The starting design is a 117-residue nanobody modelled against strands and adjoining loops of a LytTR family transcriptional regulator from Taibaiella lutea.

Target sequence: MSNDTTNKSFSRHLENNRELFIKTGVRYEKLDLTNLLFVQTEGKYIALHFKDGKRLLRVSLVNFLKESSHLNLIRIHKGFAINTDYINSYTSQEVTVLDNEIPIGRSYKGNWVNYLNKTNKKNLGR

Starting design: DVQLVESGGGVVQPGGSLRLSCVASGYTSNIFSMGWYRQAPGKEREKVAHIWGSSYTGYADSAKGRFTISRDESKNTVYLQMNSLRPEDTAAYYCRAQTTGRTGSYWGQGTLVTVSS

The predicted pose of the binder on its target:
């Protein structure tokens, strides 16, 4: 009978899952994603927009989202992913993340609608 | 801190054109979008156009097809090209920059556009 030591570590990790290591060139850098509001593409970089500032990383938005799949990030535009924990309001064309107006891209309306459907079912069916 | 200075307003006849400019200075590296708003006497301030990055744009219905927002990244400048102007476009036009951080938003002082026959 195998000892399941990963279960205890996994539980504590999941409770504090705001940090990750991400490859930037040949180096892995530790990121603290506390208060991350949204992510924007910026040339060869992505800009991580926090409540208190911005950090640039030389990784693609696609790869960043893969490495941060444990967070509540959804891609709503070719150039933007948002943290759903900070959504204040929305229209058919944009989402307000705290006080930041982020556009909804035509090709990404499906992601946004899917999020709304899941959130509405959660609120209503619970 | 970001400072915004608008220019290019003036008086024009219906059907005419104007080009507004907004120059950003200070800590501009945290700006993620810039846009134009307008306020006519007795009305609420309304969004006219927004630009995120260099090419992602959005327009109010009243502006679509007539106004074009653009950005010159080398000059930290955003433009609003206004064509086919109408009397109802008469307003004070304000530049807005959105930043991440505690302030979140900065406004220029405005530039007046008057469209009259």
């Amino acid at each position: 009978m195998s000892n399941d030591t990963t279960n205890k570590s996994f539980s504590r990790h999941l409770e504090n899952n705001r940090e990750l290591f991400i490859k930037t060139g040949v180096r892995y850098e530790k990121l603290d994603l506390t208060n991350l509001l949204f992510v924007q593409t910026e040339g060869k970089y992505i800009a991580l927009h926090f409540k208190d500032g911005k950090r640039l990383l030389r990784v693609s938005l696609v790869n960043f989202l893969k490495e941060s799949s444990h967070l509540n990030l959804i891609r709503i535009h070719k150039g933007f992913a948002i943290n759903t924990d900070y959504i204040n309001s929305y229209t058919s064309q944009e989402v307000t993340v705290l006080d930041n107006e982020i556009p909804i891209g035509r090709s990404y309306k499906g992601n946004w609608v899917n999020y709304l459907n899941k959130t509405n079912k959660k609120n209503l069916g619970r | 801190d970001v400072q915004l200075v608008e220019s290019g307003g003036g008086v024009v006849q219906p059907g005419g054109s104007l080009r507004l400019s907004c120059v950003a200075s200070g800590y501009t590296s945290n700006i993620f979008s810039m846009g134009w708003y307008r306020q006519a006497p007795g009305k609420e301030r309304e969004k006219v156009a927004h630009i995120w990055g260099s090419s992602y744009t959005g327009y109010a219905d009243s502006a679509k097809g007539r106004f074009t927002i653009s950005r010159d990244e080398s000059k930290n400048t955003v433009y609003l090209q206004m064509n086919s102007l109408r009397p109802e476009d008469t307003a004070a036009y304000y530049c807005r920059a959105q930043t991440t951080g505690r302030t979140g938003s900065y406004w220029g002082q405005g530039t007046l556009v008057t469209v009259s026959s």

All structures and binding outcomes here are computed estimates, and none has been measured. Residues are numbered sequentially along each chain, without an antibody numbering scheme.

In the binder's CDR1, F32 rests against target F38, N100 and I102. In CDR2, W52 covers target F80, E101 and P103, while Y56 meets target H77 and K78. CDR3 sets T100 against target F38 and H49, and its R96 and Q98 engage target E101. Framework residue K47 forms salt bridges with target E94 and E101.

## Variant 1: F32Q/G101K

Is F32Q/G101K positive, negative or null for affinity?

Prediction: Negative, most likely. Binder F32 lies against target F38, N100 and I102, and binder G101 shares a backbone hydrogen bond with target K51. The variant cannot be placed reliably, but glutamine may be too polar for the first site, and lysine may restrict the loop at the second.

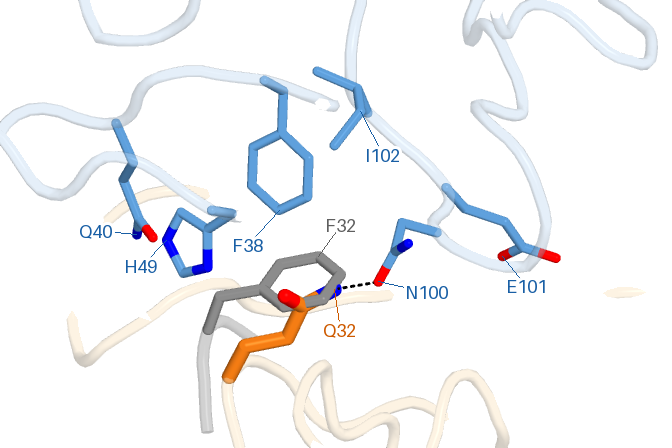
F32Q beside target F38, N100 and I102, with the old side chain gray, the new one orange and target residues blue. Here and below, any dashes link polar atoms that lie close in one sampled model; some don't hold up in repeat predictions, and the text doesn't count them.

## Variant 2: W52F/T100I

What impact does W52F/T100I have on binding strength?

Prediction: Binding strength is expected to decrease. Binder W52 covers target F80 and P103 and hydrogen-bonds to the backbone of target E101. Phenylalanine is smaller and cannot donate that bond, while isoleucine adds bulk where binder T100 meets target F38 and H49. With no dependable pose, either replacement could be responsible.

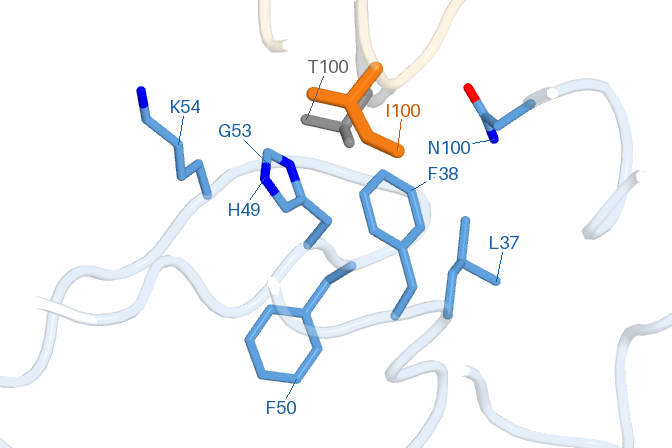
T100I near target F38, H49 and N100.

## Variant 3: G101P/R102S

Is G101P/R102S bad news for binding?

Prediction: Neither good nor bad, as modelled. Proline trades binder G101's backbone bond to target K51 for packing against target D52. Binder position 102 only grazes the target with either side chain, and binder Q98 shifts its hydrogen bond from the backbone of target E101 to that of D99. These exchanges may cancel out, and neither replacement is kept.

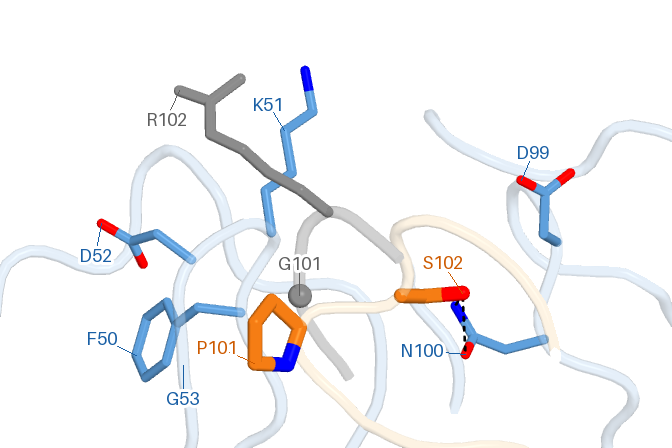
G101P/R102S beside target K51, D52, D99 and N100.

## Variant 4: F32N/T99D

If I introduce F32N/T99D, what happens to binding?

Prediction: Computed binding decreases. Asparagine removes the ring lying on target F38 and I102, and aspartate adds a charge where binder T99 only brushes target N100. The new contacts are uncertain, though lost hydrophobic packing is a plausible cause.

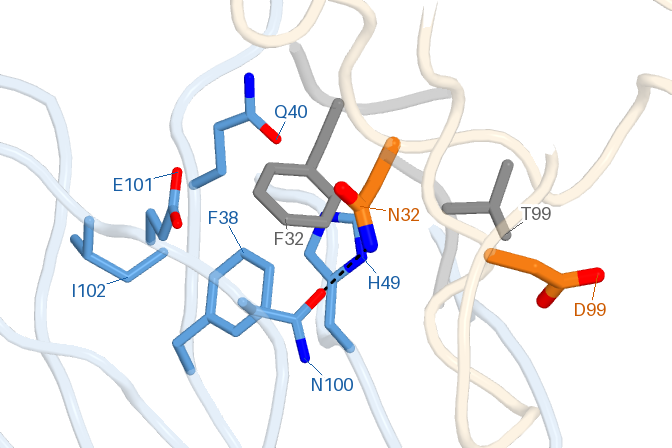
F32N/T99D with target F38, N100, E101 and I102.

## Variant 5: S29T/G53N

How does S29T/G53N rate for affinity?

Prediction: Null, most likely. Binder S29 has a backbone hydrogen bond with target K54, which threonine could in principle preserve, and binder G53 hardly reaches target Q40. No reliable pose emerges to explain the result. The starting design remains the running best.

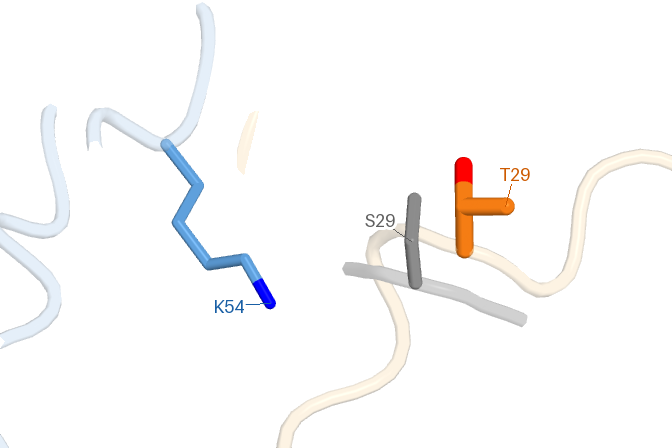
S29T next to target K54.

## Variant 6: S29Y/W52Y

How does S29Y/W52Y affect binding strength?

Prediction: Modelled binding strength increases greatly, making this the running best. Binder Y29 keeps the backbone bond with target K54 and now also lies against that lysine, whose long hydrocarbon stem suits an aromatic ring. Binder Y52 still covers target F80 and P103 but gives up tryptophan's contacts with target E101.

Binder F32 gains packing on target F80 and a backbone hydrogen bond with target Q40, suggesting a closer fit. That apparently outweighs binder K47 losing its salt bridge to target E101 and binder K64 nearing the like-charged target R106. Neither replacement can be credited alone.

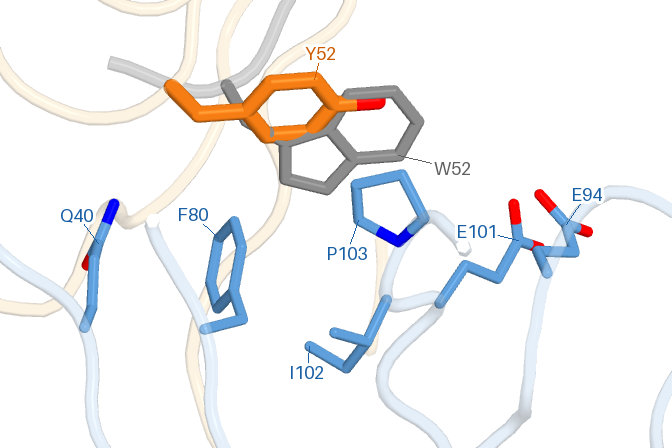
W52Y among target Q40, F80, E101 and P103.

## Variant 7: Y52R/G101N

Does Y52R/G101N spell trouble for binding?

Prediction: Yes, predicted binding is far weaker. Arginine puts a flexible, charged chain in place of the ring on target F80 and P103, probably a poor match for those nonpolar residues. Asparagine may also disturb the backbone bond that binder G101 makes with target N100 in the running best. The variant's placement is unresolved.

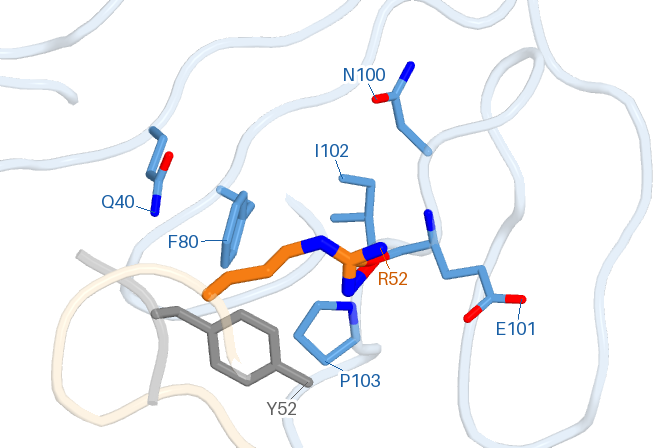
Y52R near target F80, E101 and P103.

## Variant 8: F32Y/Y52F

What happens to binding with F32Y/Y52F?

Prediction: Binding is expected to fall sharply. One hydroxyl is added to the ring contacting target F38, F80, N100 and I102, and another is removed from the ring on target F80 and P103. The variant has no trustworthy pose, and the old contacts do not explain so large a loss.

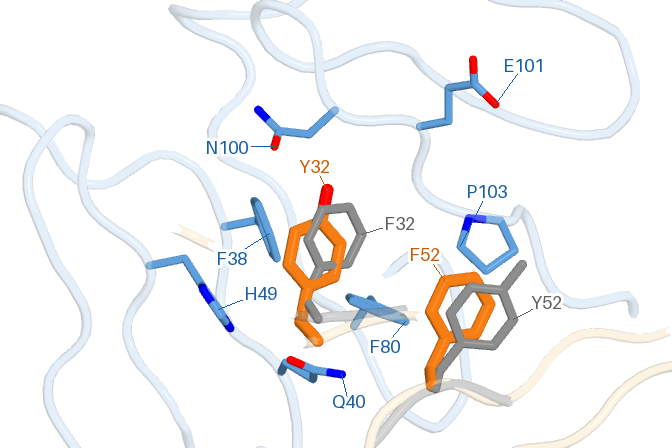
F32Y/Y52F laid onto the earlier design's pose, with target F38, F80 and P103.

## Variant 9: Y56Q/G101H

Would you rate Y56Q/G101H as positive, negative or null for affinity?

Prediction: Probably negative. Binder Q56 retains tyrosine's contacts with target H77 and K78 but not G79. Binder H101 loses glycine's backbone bond to target N100 and only skims target K51. Hydrogen bonds from binder Q98 to target E101 and binder T100 to target H49 also vanish. A loosened CDR3 may cost more than is gained by binder K64 leaving target R106.

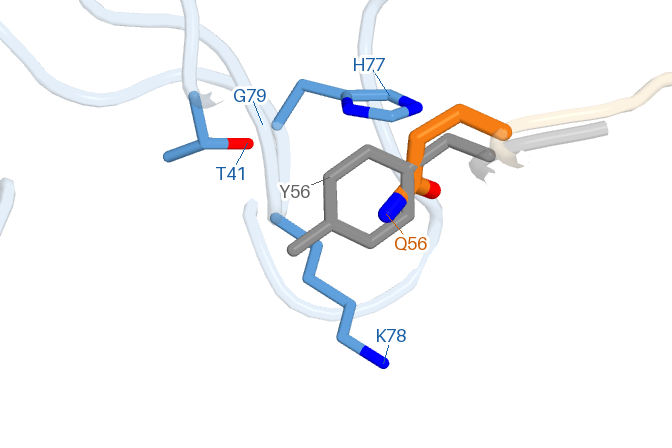
Y56Q beside target H77, K78 and G79.

## Variant 10: Y29H/F32I

What does Y29H/F32I do to binding strength?

Prediction: Computed binding strength drops steeply. Histidine offers a smaller ring where binder Y29 lies along target K54. Isoleucine is hydrophobic, but its branched shape may not reproduce the flat face that binder F32 presents to target F38, F80 and I102. Both ideas are tentative, since the new pose is uncertain.

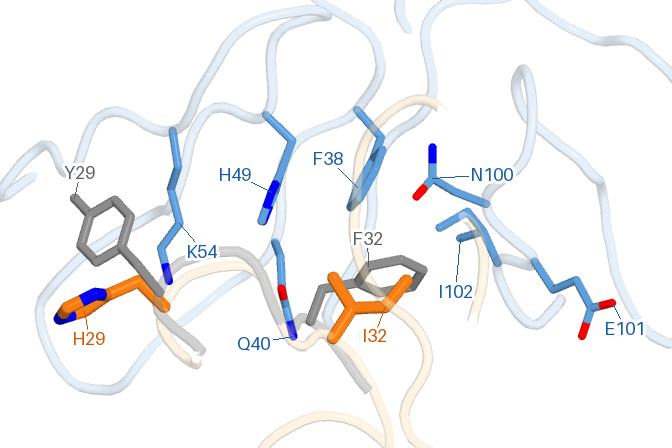
Y29H/F32I with target F38, K54 and I102.

## Variant 11: Y56L/T99A

Would Y56L/T99A be bad news for binding?

Prediction: No, it is good news for modelled binding, and both replacements join the running best. Leucine keeps tyrosine's packing on target H77 and K78, though not G79, and alanine, like threonine, scarcely touches target N100. Binder T100 loses contact with target F38, and binder E73 approaches the like-charged target E42. These contacts do not account for the gain.

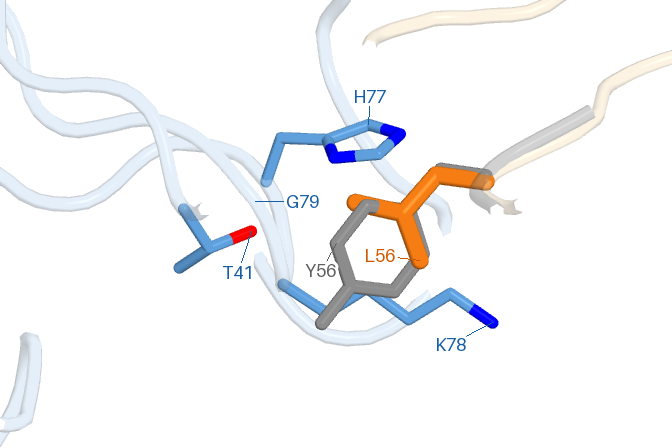
Y56L near target H77, K78 and G79.

## Variant 12: R96Y/G104Y

Suppose I introduce R96Y/G104Y: how does binding respond?

Prediction: Binding is expected to decrease. Binder R96 forms a salt bridge with target E101, which the neutral tyrosine hardly reaches. Binder Y104 packs against target D99, where glycine made little contact, and binder T100 regains target F38. The added packing seems not to repay the lost charge pair.

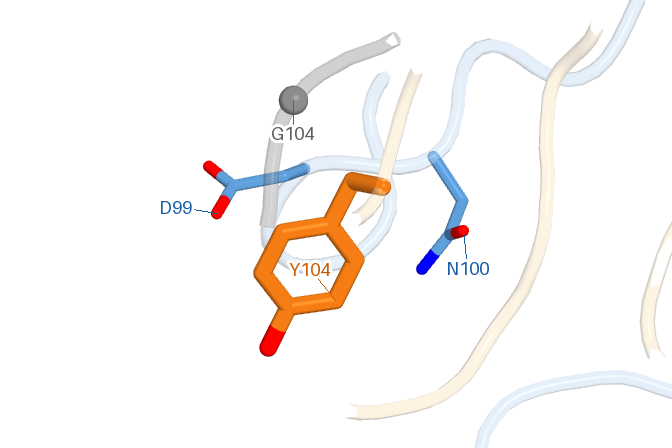
G104Y beside target D99 and N100, with the old binder laid onto the new pose.

## Variant 13: F32T/Q98R

For affinity, is F32T/Q98R positive, negative or null?

Prediction: Strongly negative, most likely. Threonine is probably too small to span target F38, F80 and I102 as binder F32 does. Arginine would complement the charge of target E101, but may not fit where binder Q98 hydrogen-bonds to that residue's backbone. No reliable pose is available to separate the effects.

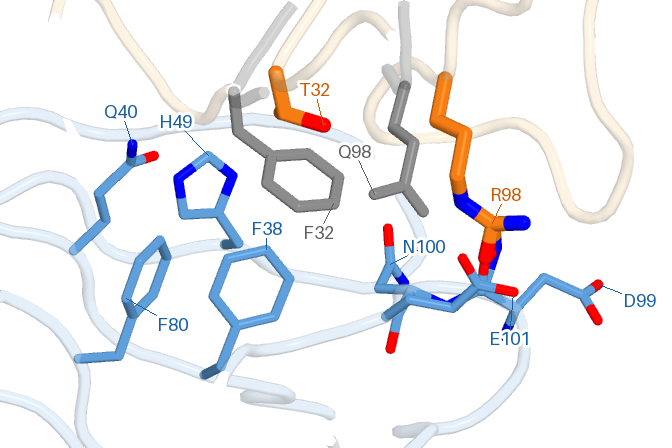
F32T/Q98R among target F38, F80, N100 and E101.

## Variant 14: Y52G/S54N

What is the effect of Y52G/S54N on binding strength?

Prediction: Predicted binding strength decreases greatly. Glycine leaves no side chain to cover target F80 and P103, whereas binder S54 has only a glancing contact with target E42 to lose. The missing ring is the likelier cause, although the variant cannot be placed with confidence.

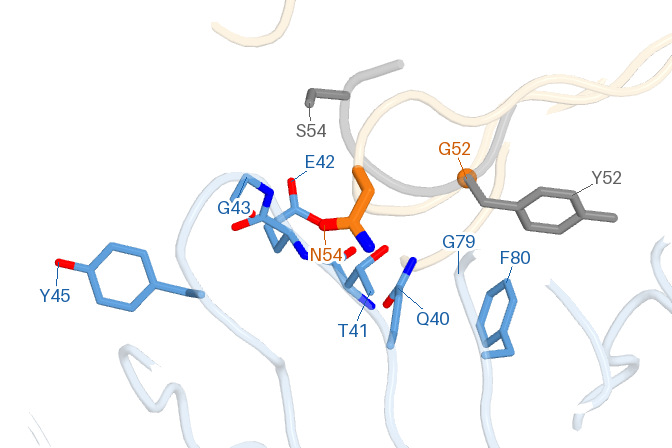
Y52G/S54N laid onto the earlier design's pose, near target Q40, E42 and F80.

## Variant 15: F32Y/T100A

Is F32Y/T100A bad news for this nanobody's binding?

Prediction: No, computed binding improves, and this becomes the running best. Binder Y32 keeps phenylalanine's contacts and adds a hydrogen bond to the backbone of target E101. Binder A100 gives up threonine's hydrogen bond to target H49 but nestles against both H49 and F38. Binder A99 and R102 gain backbone bonds with target N100, and binder T103 meets target D99. Binder K47 loses its salt bridge to target E94, and binder Q98 its bond to the target E101 backbone.

F32Y also appears in variant 8, so that loss may reflect Y52F or the different surrounding sequence.

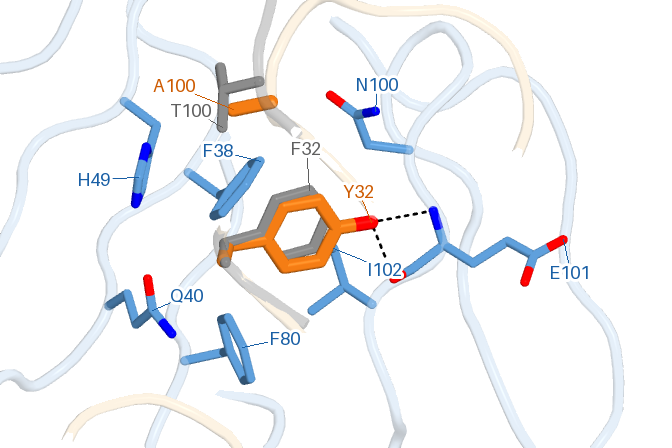
F32Y/T100A with target F38, H49, F80 and E101.

## Variant 16: A99Q/G101Y

If I make A99Q/G101Y, what becomes of binding?

Prediction: Modelled binding falls a long way. Binder A99 and G101 both make backbone hydrogen bonds with target N100. Larger side chains may keep this loop from lying so close, though the new contacts are unknown.

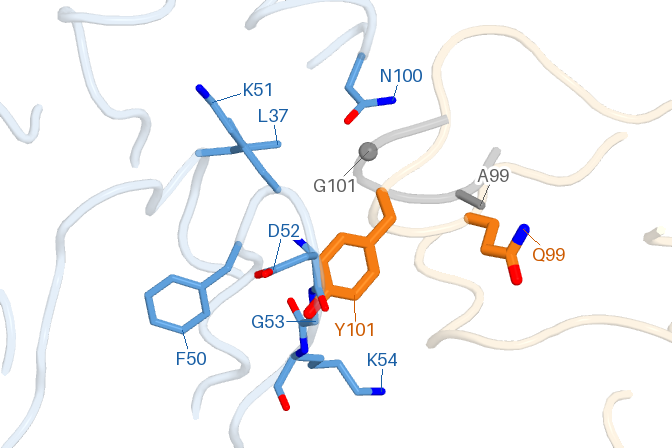
A99Q/G101Y laid onto the earlier design's pose, beside target K51, D52 and N100.

## Variant 17: Y29K/Y32K

How would you rate Y29K/Y32K for affinity?

Prediction: Very negative, in all likelihood. One lysine brings positive charge to where binder Y29 rests on target K54, which could repel it. The other replaces the ring that covers target F38, F80 and I102 and bonds to the target E101 backbone. Burying a charge there is probably costly, but no convincing pose confirms it.

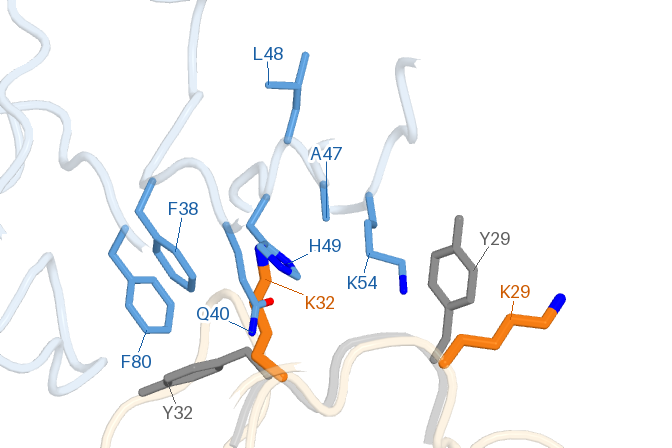
Y29K/Y32K laid onto the earlier design's pose, with target F38, K54 and F80.

## Variant 18: Y52T/G53R

What impact does Y52T/G53R have on binding strength?

Prediction: Binding strength is expected to drop heavily. Threonine offers target F80 and P103 much less surface than tyrosine, and arginine may crowd the spot where binder G53 just reaches target Q40 and E42. The pose is too uncertain to tell which matters more.

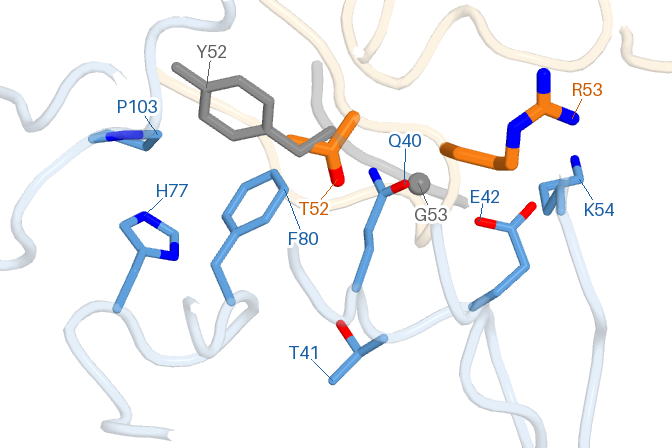
Y52T/G53R laid onto the earlier design's pose, near target Q40, E42, F80 and P103.

## What does this target want from a binder?

The overall best is variant 15, which carries S29Y/F32Y/W52Y/Y56L/T99A/T100A. It is predicted to bind far better than the starting design, and its interface is modelled with moderate confidence.

Final design: DVQLVESGGGVVQPGGSLRLSCVASGYTYNIYSMGWYRQAPGKEREKVAHIYGSSLTGYADSAKGRFTISRDESKNTVYLQMNSLRPEDTAAYYCRAQAAGRTGSYWGQGTLVTVSS

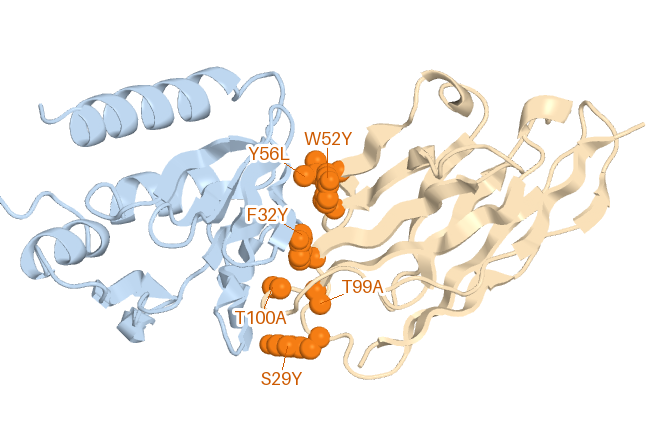
The whole final complex, with the target pale blue, the binder pale orange and side chains that differ from the start as orange spheres.

The predictions favor aromatic rings at binder positions 29, 32 and 52. Y29 lies along target K54, Y52 covers target F80 and P103, and Y32 spans target F38, F80 and I102 while bonding to the target E101 backbone. At binder position 56, leucine suffices against target K78.

In CDR3, they favor a positive R96 and a polar Q98 facing target E101. Small residues suit binder positions 99 to 101, where A100 meets target F38 and H49 and its neighbors make backbone bonds with target N100.

They disfavor nonaromatic residues at binder positions 32 and 52, phenylalanine at 52, large side chains at 101 and loss of the R96 salt bridge. Because every variant pairs two replacements, these preferences for individual positions remain inferences.